How does a binder grip a greasy patch surrounded by negative charge? That is the problem posed by this largely helical site on a co-chaperone DjlA N-terminal domain-containing protein from a Pseudomonadota bacterium. The binder, a nanobody, has to cover methionines, leucines and aromatic rings while leaving nearby carboxylates with either water or a polar partner. The structures and binding effects described here are computed predictions, not measurements.

Target sequence: MTTFKKTLSTEEKEIYLKALIYILSKEERKCADNDEYLRQQAEQAGFDPAAVKKIKPAKKADDLIKELKQVSSMRLKRYIIREMIMLAMANHELSDEEMAAIYTIGMNIGIKEDKINDFFLWAAEGLEWQLAGVKLVEEDL

Starting nanobody: QVQLVESGGGLVQPGRSLRLSCAASGYLFRFSRMAWYRQAPGKQRELVASISPLGSIDYADSVKGRFTISRDNGKNTVYLQMNSLKPEDTAVYYCNVRRYDYWGQGTQVTVSS

Backbone model:
């Protein structure tokens, strides 16, 4: 996962970060942590964290779809959709707007509905695994 | 944990109707293609109907026009409305989540005079 991000070209890293920025724009709450989150994601991918603010945000799903269609790698397209899902679900809340955006973008770039469903299920089970870990620490106290 | 709970089976006369229900955990239901399968004694389990999170539906040819699958996202429940029941529909009906091979315990449907 982290290794794969480091193998991407600068243009591919920028598209990845644009997709994350787009999903963050769909959240109903805003917090200062978004900037720090984006800087951390850029650093993990080997993208200059100082250049993140220079990335032009996609205002509409169609704009992001056009850029993602230029990506020749289905592996990268799937990776980006998975990471958008992880971000959208990170606080255990997934808005209908975030969900609809992810399906629209993913299906328009050639990812089948069932694959997107698989990513959502995988992410939900990961969150349940994390909650189970918290329960193990806290139970019977 | 995954839990699938089927209900609504019973003994009915030919030509009558039954409605099966399957309740699932919220995250499992929200993101899954839900399916109904059935298994008659001595036969292999066969797909009856499925419905995706986006509402895309598939039916087995043997039930088209008689059975209707639907989902209620607010109740995390999938339904199978079975009309014009025939003796050949007699089986244990199972709810299934396609991705994880998760099955309920089943509900018996018996169509007999």

Numbering runs sequentially along each chain and follows no antibody scheme. At the start, F31 in the nanobody's first binding loop, CDR1, sits against the target's hydrophobic M89, L94, M99, F120, L121 and A124. CDR2 reaches target Y103 and E113, and arginines in CDR3 pair with target D118. Each mutant is made from, and compared with, the current lead, meaning the best design so far.

The first mutant is L54V+D101R. In CDR2, L54 rests on target Y103 and E113 and hydrogen-bonds to E113 through its backbone, while D101 in CDR3 has no steady partner. With the pair introduced, predicted affinity rises, and this becomes the current lead. V54 keeps the packing but loses the hydrogen bond, binder S56 gains a bond to target E113, and binder L28 gains contact with target A124 and E128. R101 makes no steady contact, though its charge may suit the acidic surface. Neither substitution can be credited alone.

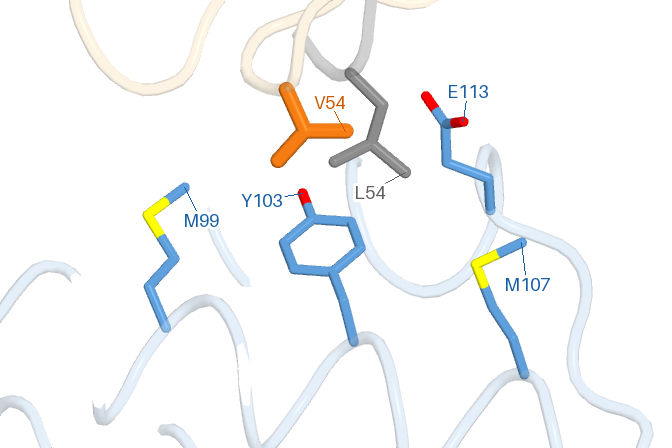
L54V near target Y103 and E113, with the old side chain gray, the new one orange and target residues blue. Only one of the repeated predictions is pictured each time, with dashes for its possible hydrogen bonds; the text counts only contacts that most of the models share.

Next is L28Y+R30L+V54F+S56R. In CDR1, L28 lies along target L121, A124, E125 and E128, and R30 bonds to target D96 and the L94 backbone. Binder V54 and S56 both meet target E113. Predicted binding worsens sharply. No reliable pose emerges, so one can only suspect the added bulk or the removal of a salt bridge.

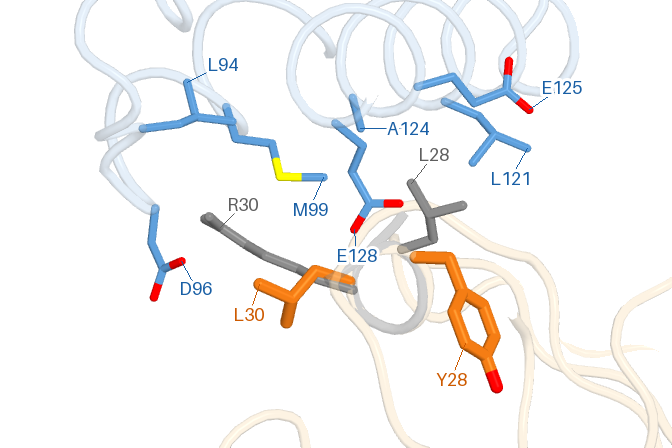
L28Y+R30L overlaid on the lead's pose, near target L94, D96, A124 and E128.

R30Y+F31Y+S52R+S56H replaces that same arginine, the ring on the hydrophobic patch, and both CDR2 serines that hydrogen-bond to target E113. The modelled complex appears far less stable than the current lead's and has no trustworthy geometry. Disturbing polar contacts in two loops at once may be responsible.

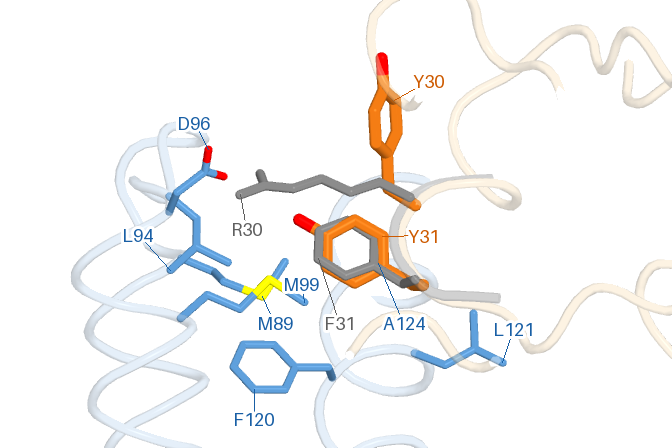
R30Y+F31Y overlaid on the lead's pose, near target M89, L94, D96 and F120.

F31Y alone adds a hydroxyl to the ring on the hydrophobic patch. Recognition of the target is expected to deteriorate. Y31 keeps most of the packing, apart from target L121, and hydrogen-bonds to the target's L94 backbone. CDR1 gains other contacts too, but binder S52 and P53 let go of target E113 and N117. In this setting, accommodating the hydroxyl may cost more in CDR2 than it earns.

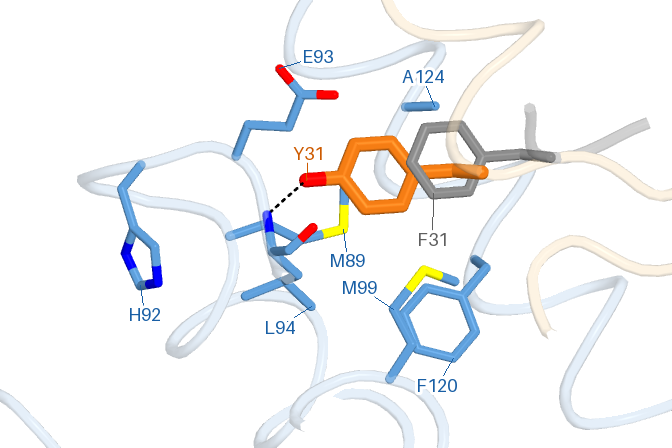
F31Y among target M89, L94, M99 and F120.

L28A+V54L trims the leucine lying along the target helix from L121 to E128 and restores leucine beside target Y103 and E113. This mutant is predicted to bind much less strongly. Its placement is uncertain, but alanine plausibly covers too little of the helix.

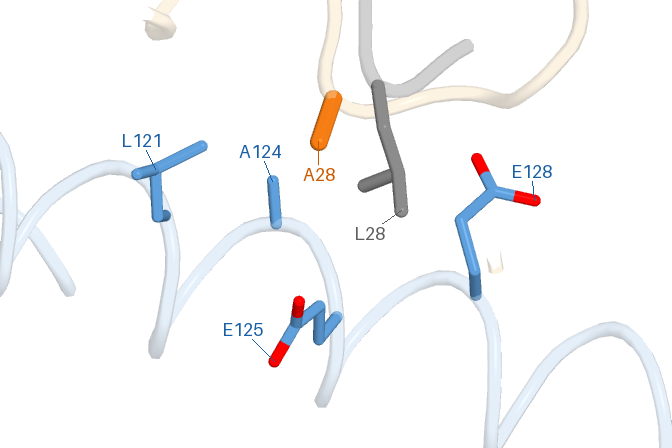
L28A facing target L121, A124, E125 and E128.

R98N changes a CDR3 arginine that has no steady target contact in the current lead. Incorporating it is predicted to reduce affinity. N98 finds no partner either, and small gains and losses elsewhere do not clearly explain the result. Weaker long-range attraction to the acidic site is one possibility.

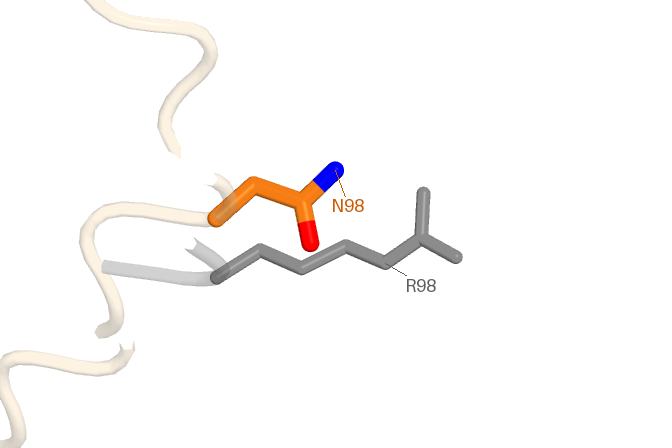
R98N, with no target residue close enough to draw.

F31L+S52H+V54T+Y100W alters the central ring, two CDR2 contacts with target E113, and the CDR3 tyrosine that touches target L121 and hydrogen-bonds to E125. With these introduced, computed affinity falls steeply, and the nanobody cannot be placed with confidence. Losing the ring at binder position 31 is one of several candidate causes.

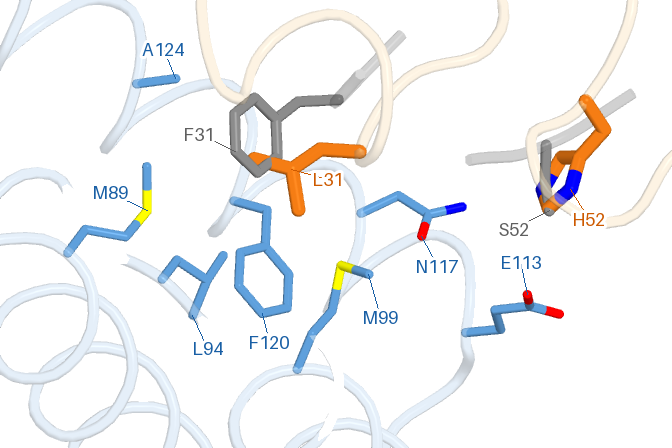
F31L+S52H near target M89, M99, E113, N117 and F120.

G26R puts a long, charged side chain on a CDR1 glycine that has no steady target contact. Predicted binding worsens greatly, leaving no dependable contacts to inspect. Glycine allows unusual backbone angles, so the loop as arranged in this lead may accommodate arginine poorly.

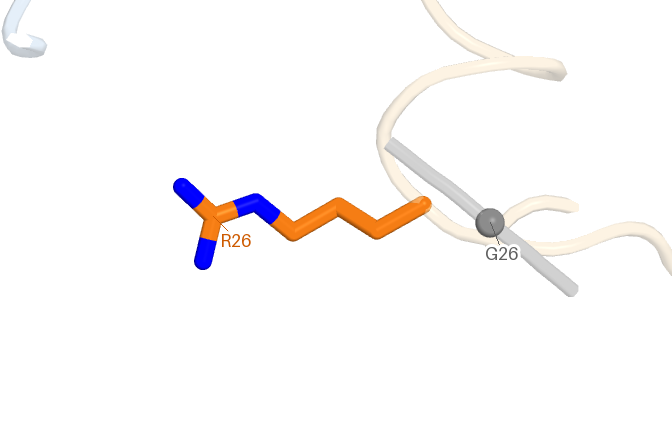
G26R overlaid on the lead's pose, with no target residue close enough to draw.

F31I+Y100F puts a branched aliphatic residue on the hydrophobic patch and removes the hydroxyl from the tyrosine bonded to target E125. The modelled complex appears much less stable, with no well-defined pose. Isoleucine may fill the patch less well than a flat ring, and the missing hydroxyl could also matter.

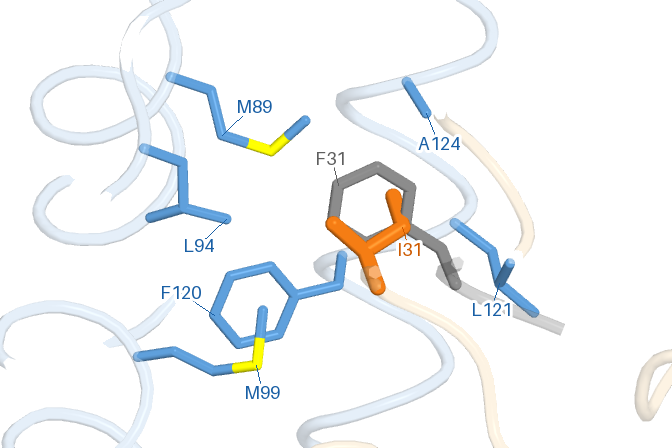
F31I among target M89, L94, M99 and F120.

F31M+Y100W revisits those positions, with a flexible chain on the patch and a larger ring beside target L121 and E125. Recognition is expected to deteriorate severely, and the binding geometry is again unresolved. Hydrophobicity alone may be insufficient at binder position 31, although the tryptophan could share the blame.

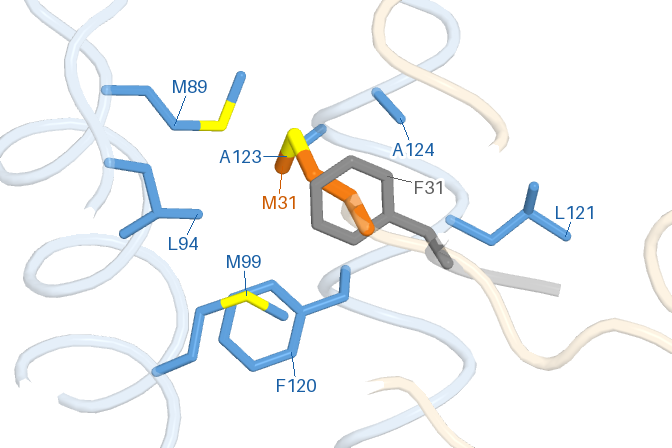
F31M among target M89, L94, M99 and F120.

L28Y+S52L enlarges the residue against target A124 and its helical neighbours and removes a hydroxyl that bonds to target E113. The mutant is predicted to bind far less strongly. Without a credible pose, crowding at either position remains only a guess.

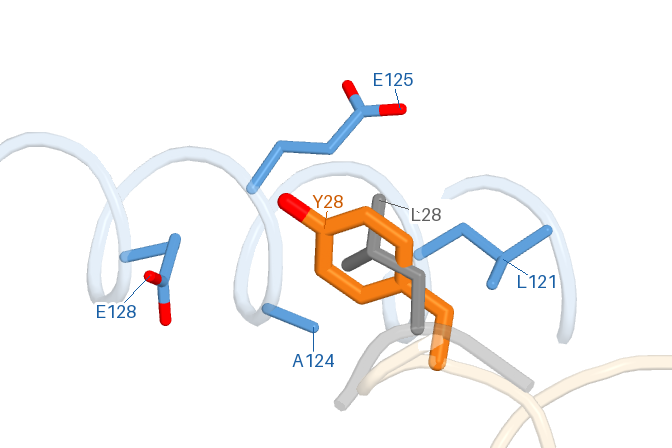
L28Y beside target L121, A124, E125 and E128.

L28A+V54L+S56R+R99N changes the same helix contact, two neighbours of target E113, and a CDR3 arginine resting on target L121. Incorporating them is predicted to reduce affinity greatly. No convincing arrangement is found, as with L28A+V54L before, so the extra substitutions do not rescue that pair.

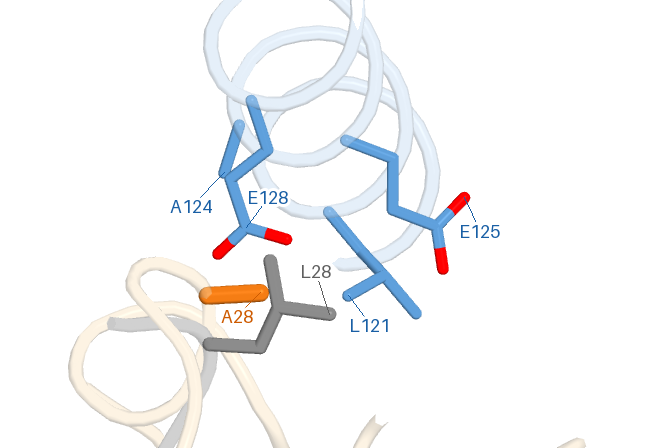
L28A alongside target L121, A124, E125 and E128.

L28I+V54L+S56A+R98I reshapes the helix contact, alters two residues touching target E113, and removes the unpartnered arginine. With these introduced, predicted affinity falls a long way. I28 no longer reaches target E128, and L54 moves onto target D96, M99 and A100. Binder Y27 gains contacts, but binder positions 52 and 56 both lose their bonds to target E113. Those losses, with the reduced positive charge, may outweigh the new packing.

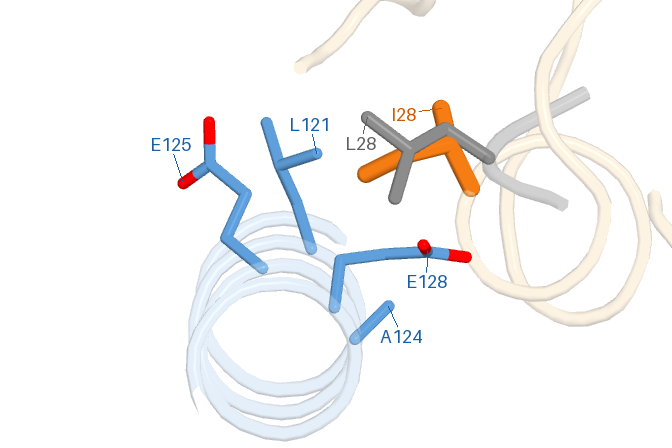
L28I against target L121, A124, E125 and E128.

G26R+F31Y+V54L+R98N changes two residues without steady partners, along with the ring on the hydrophobic patch and the valine beside target Y103 and E113. Predicted binding improves, and this mutant becomes the current lead.

The pose shifts. Binder R26 forms a salt bridge with target E93, and its backbone bonds to target E128. Y31 stays on the patch and bonds to the target's L94 backbone, while L54 covers target D96, M99 and A100. N98 bonds to the backbone of target N117 and touches target L121. Binder S52 and P53 give up their earlier contacts, and L28 leaves target E128. G26R, F31Y and R98N were each unfavourable alone, so the substitutions appear to depend on one another, probably because the shifted pose offers R26 and N98 new partners.

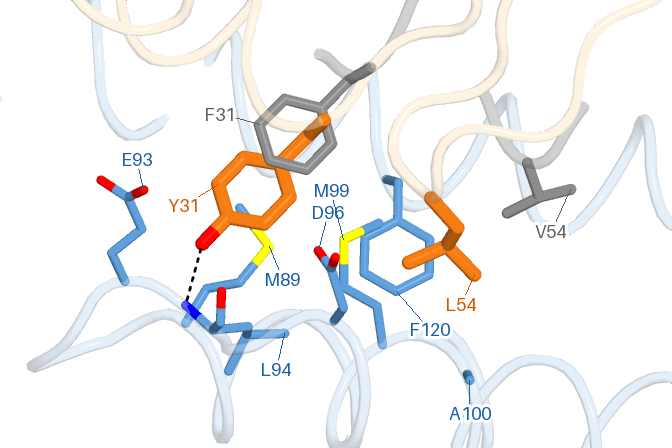
F31Y+V54L near target M89, L94, D96, M99, A100 and F120.

L28V shortens a side chain that now touches only target L121. The modelled complex appears more stable, and the substitution is carried into the current lead. V28 retains that contact, and binder R101 now meets target D118. The smaller residue may let CDR3 settle closer.

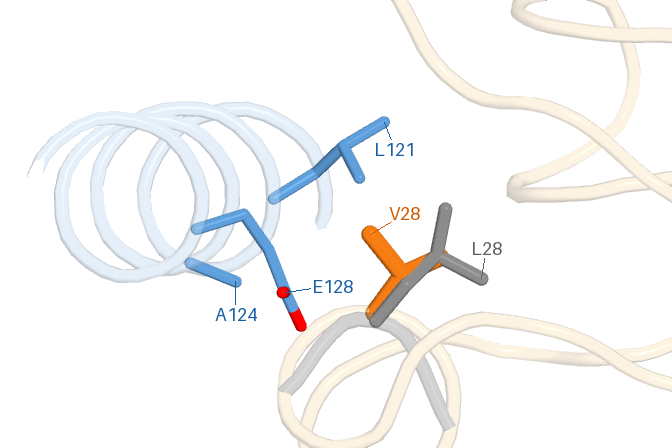
L28V near target L121, A124 and E128.

Y27F+Y31Q+R99I+Y102K spans two loops. Binder Y27 lies on target A124, L127 and E128, Y31 occupies the patch, R99 pairs with target D114, and Y102 meets target L121 and E125. Recognition is expected to deteriorate drastically, and no reliable pose results. Giving up aromatic packing and a salt bridge together is a likely cause.

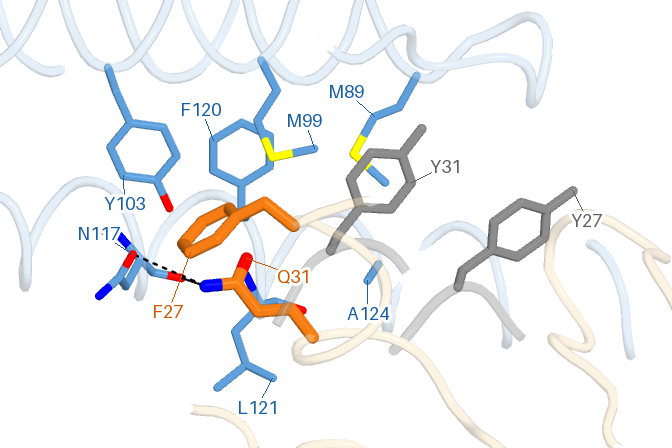
Y27F+Y31Q near target M89, M99, F120, L121 and A124.

The best design overall carries G26R+L28V+F31Y+R98N+D101R, with position 54 back at its original leucine. It is predicted to bind far better than the starting nanobody, and its interface is modelled with confidence.

Final nanobody: QVQLVESGGGLVQPGRSLRLSCAASRYVFRYSRMAWYRQAPGKQRELVASISPLGSIDYADSVKGRFTISRDNGKNTVYLQMNSLKPEDTAVYYCNVNRYRYWGQGTQVTVSS

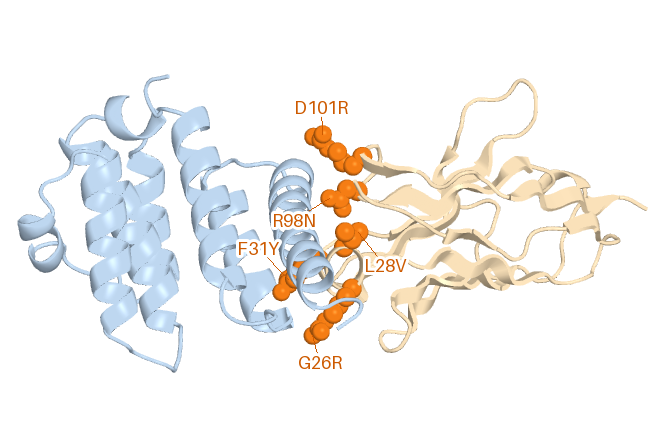
The final complex, with the target pale blue, the binder pale orange and side chains that differ from the start as orange spheres.

Against this target, the predictions favor an aromatic ring at binder position 31, seated on target M89, L94, M99, F120 and A124. Tyrosine is favored there in company with binder R26, L54 and N98. Around it, the preferred design has a compact valine at 28 on target L121, leucine at 54 against target M99, A100 and Y103, and tyrosines at 27 and 102 along the helix bearing target E125 and E128. Binder N98 supplies a short polar link to the target backbone.

For the acidic rim, the predictions favor arginines that can reach a partner: binder R26 with target E93, R30 with target E93 and D96, R33 with target E113, R99 with target D114, and R101 with target D118, despite the target's nearby K115. They disfavor designs with a nonaromatic residue at binder position 31, alanine or tyrosine at 28, bulky residues at 52 or 56, or no arginine at 30 or 99, although all of these were tried only alongside other substitutions. They also caution against introducing G26R, F31Y or R98N singly, since the predicted benefit appears only in combination.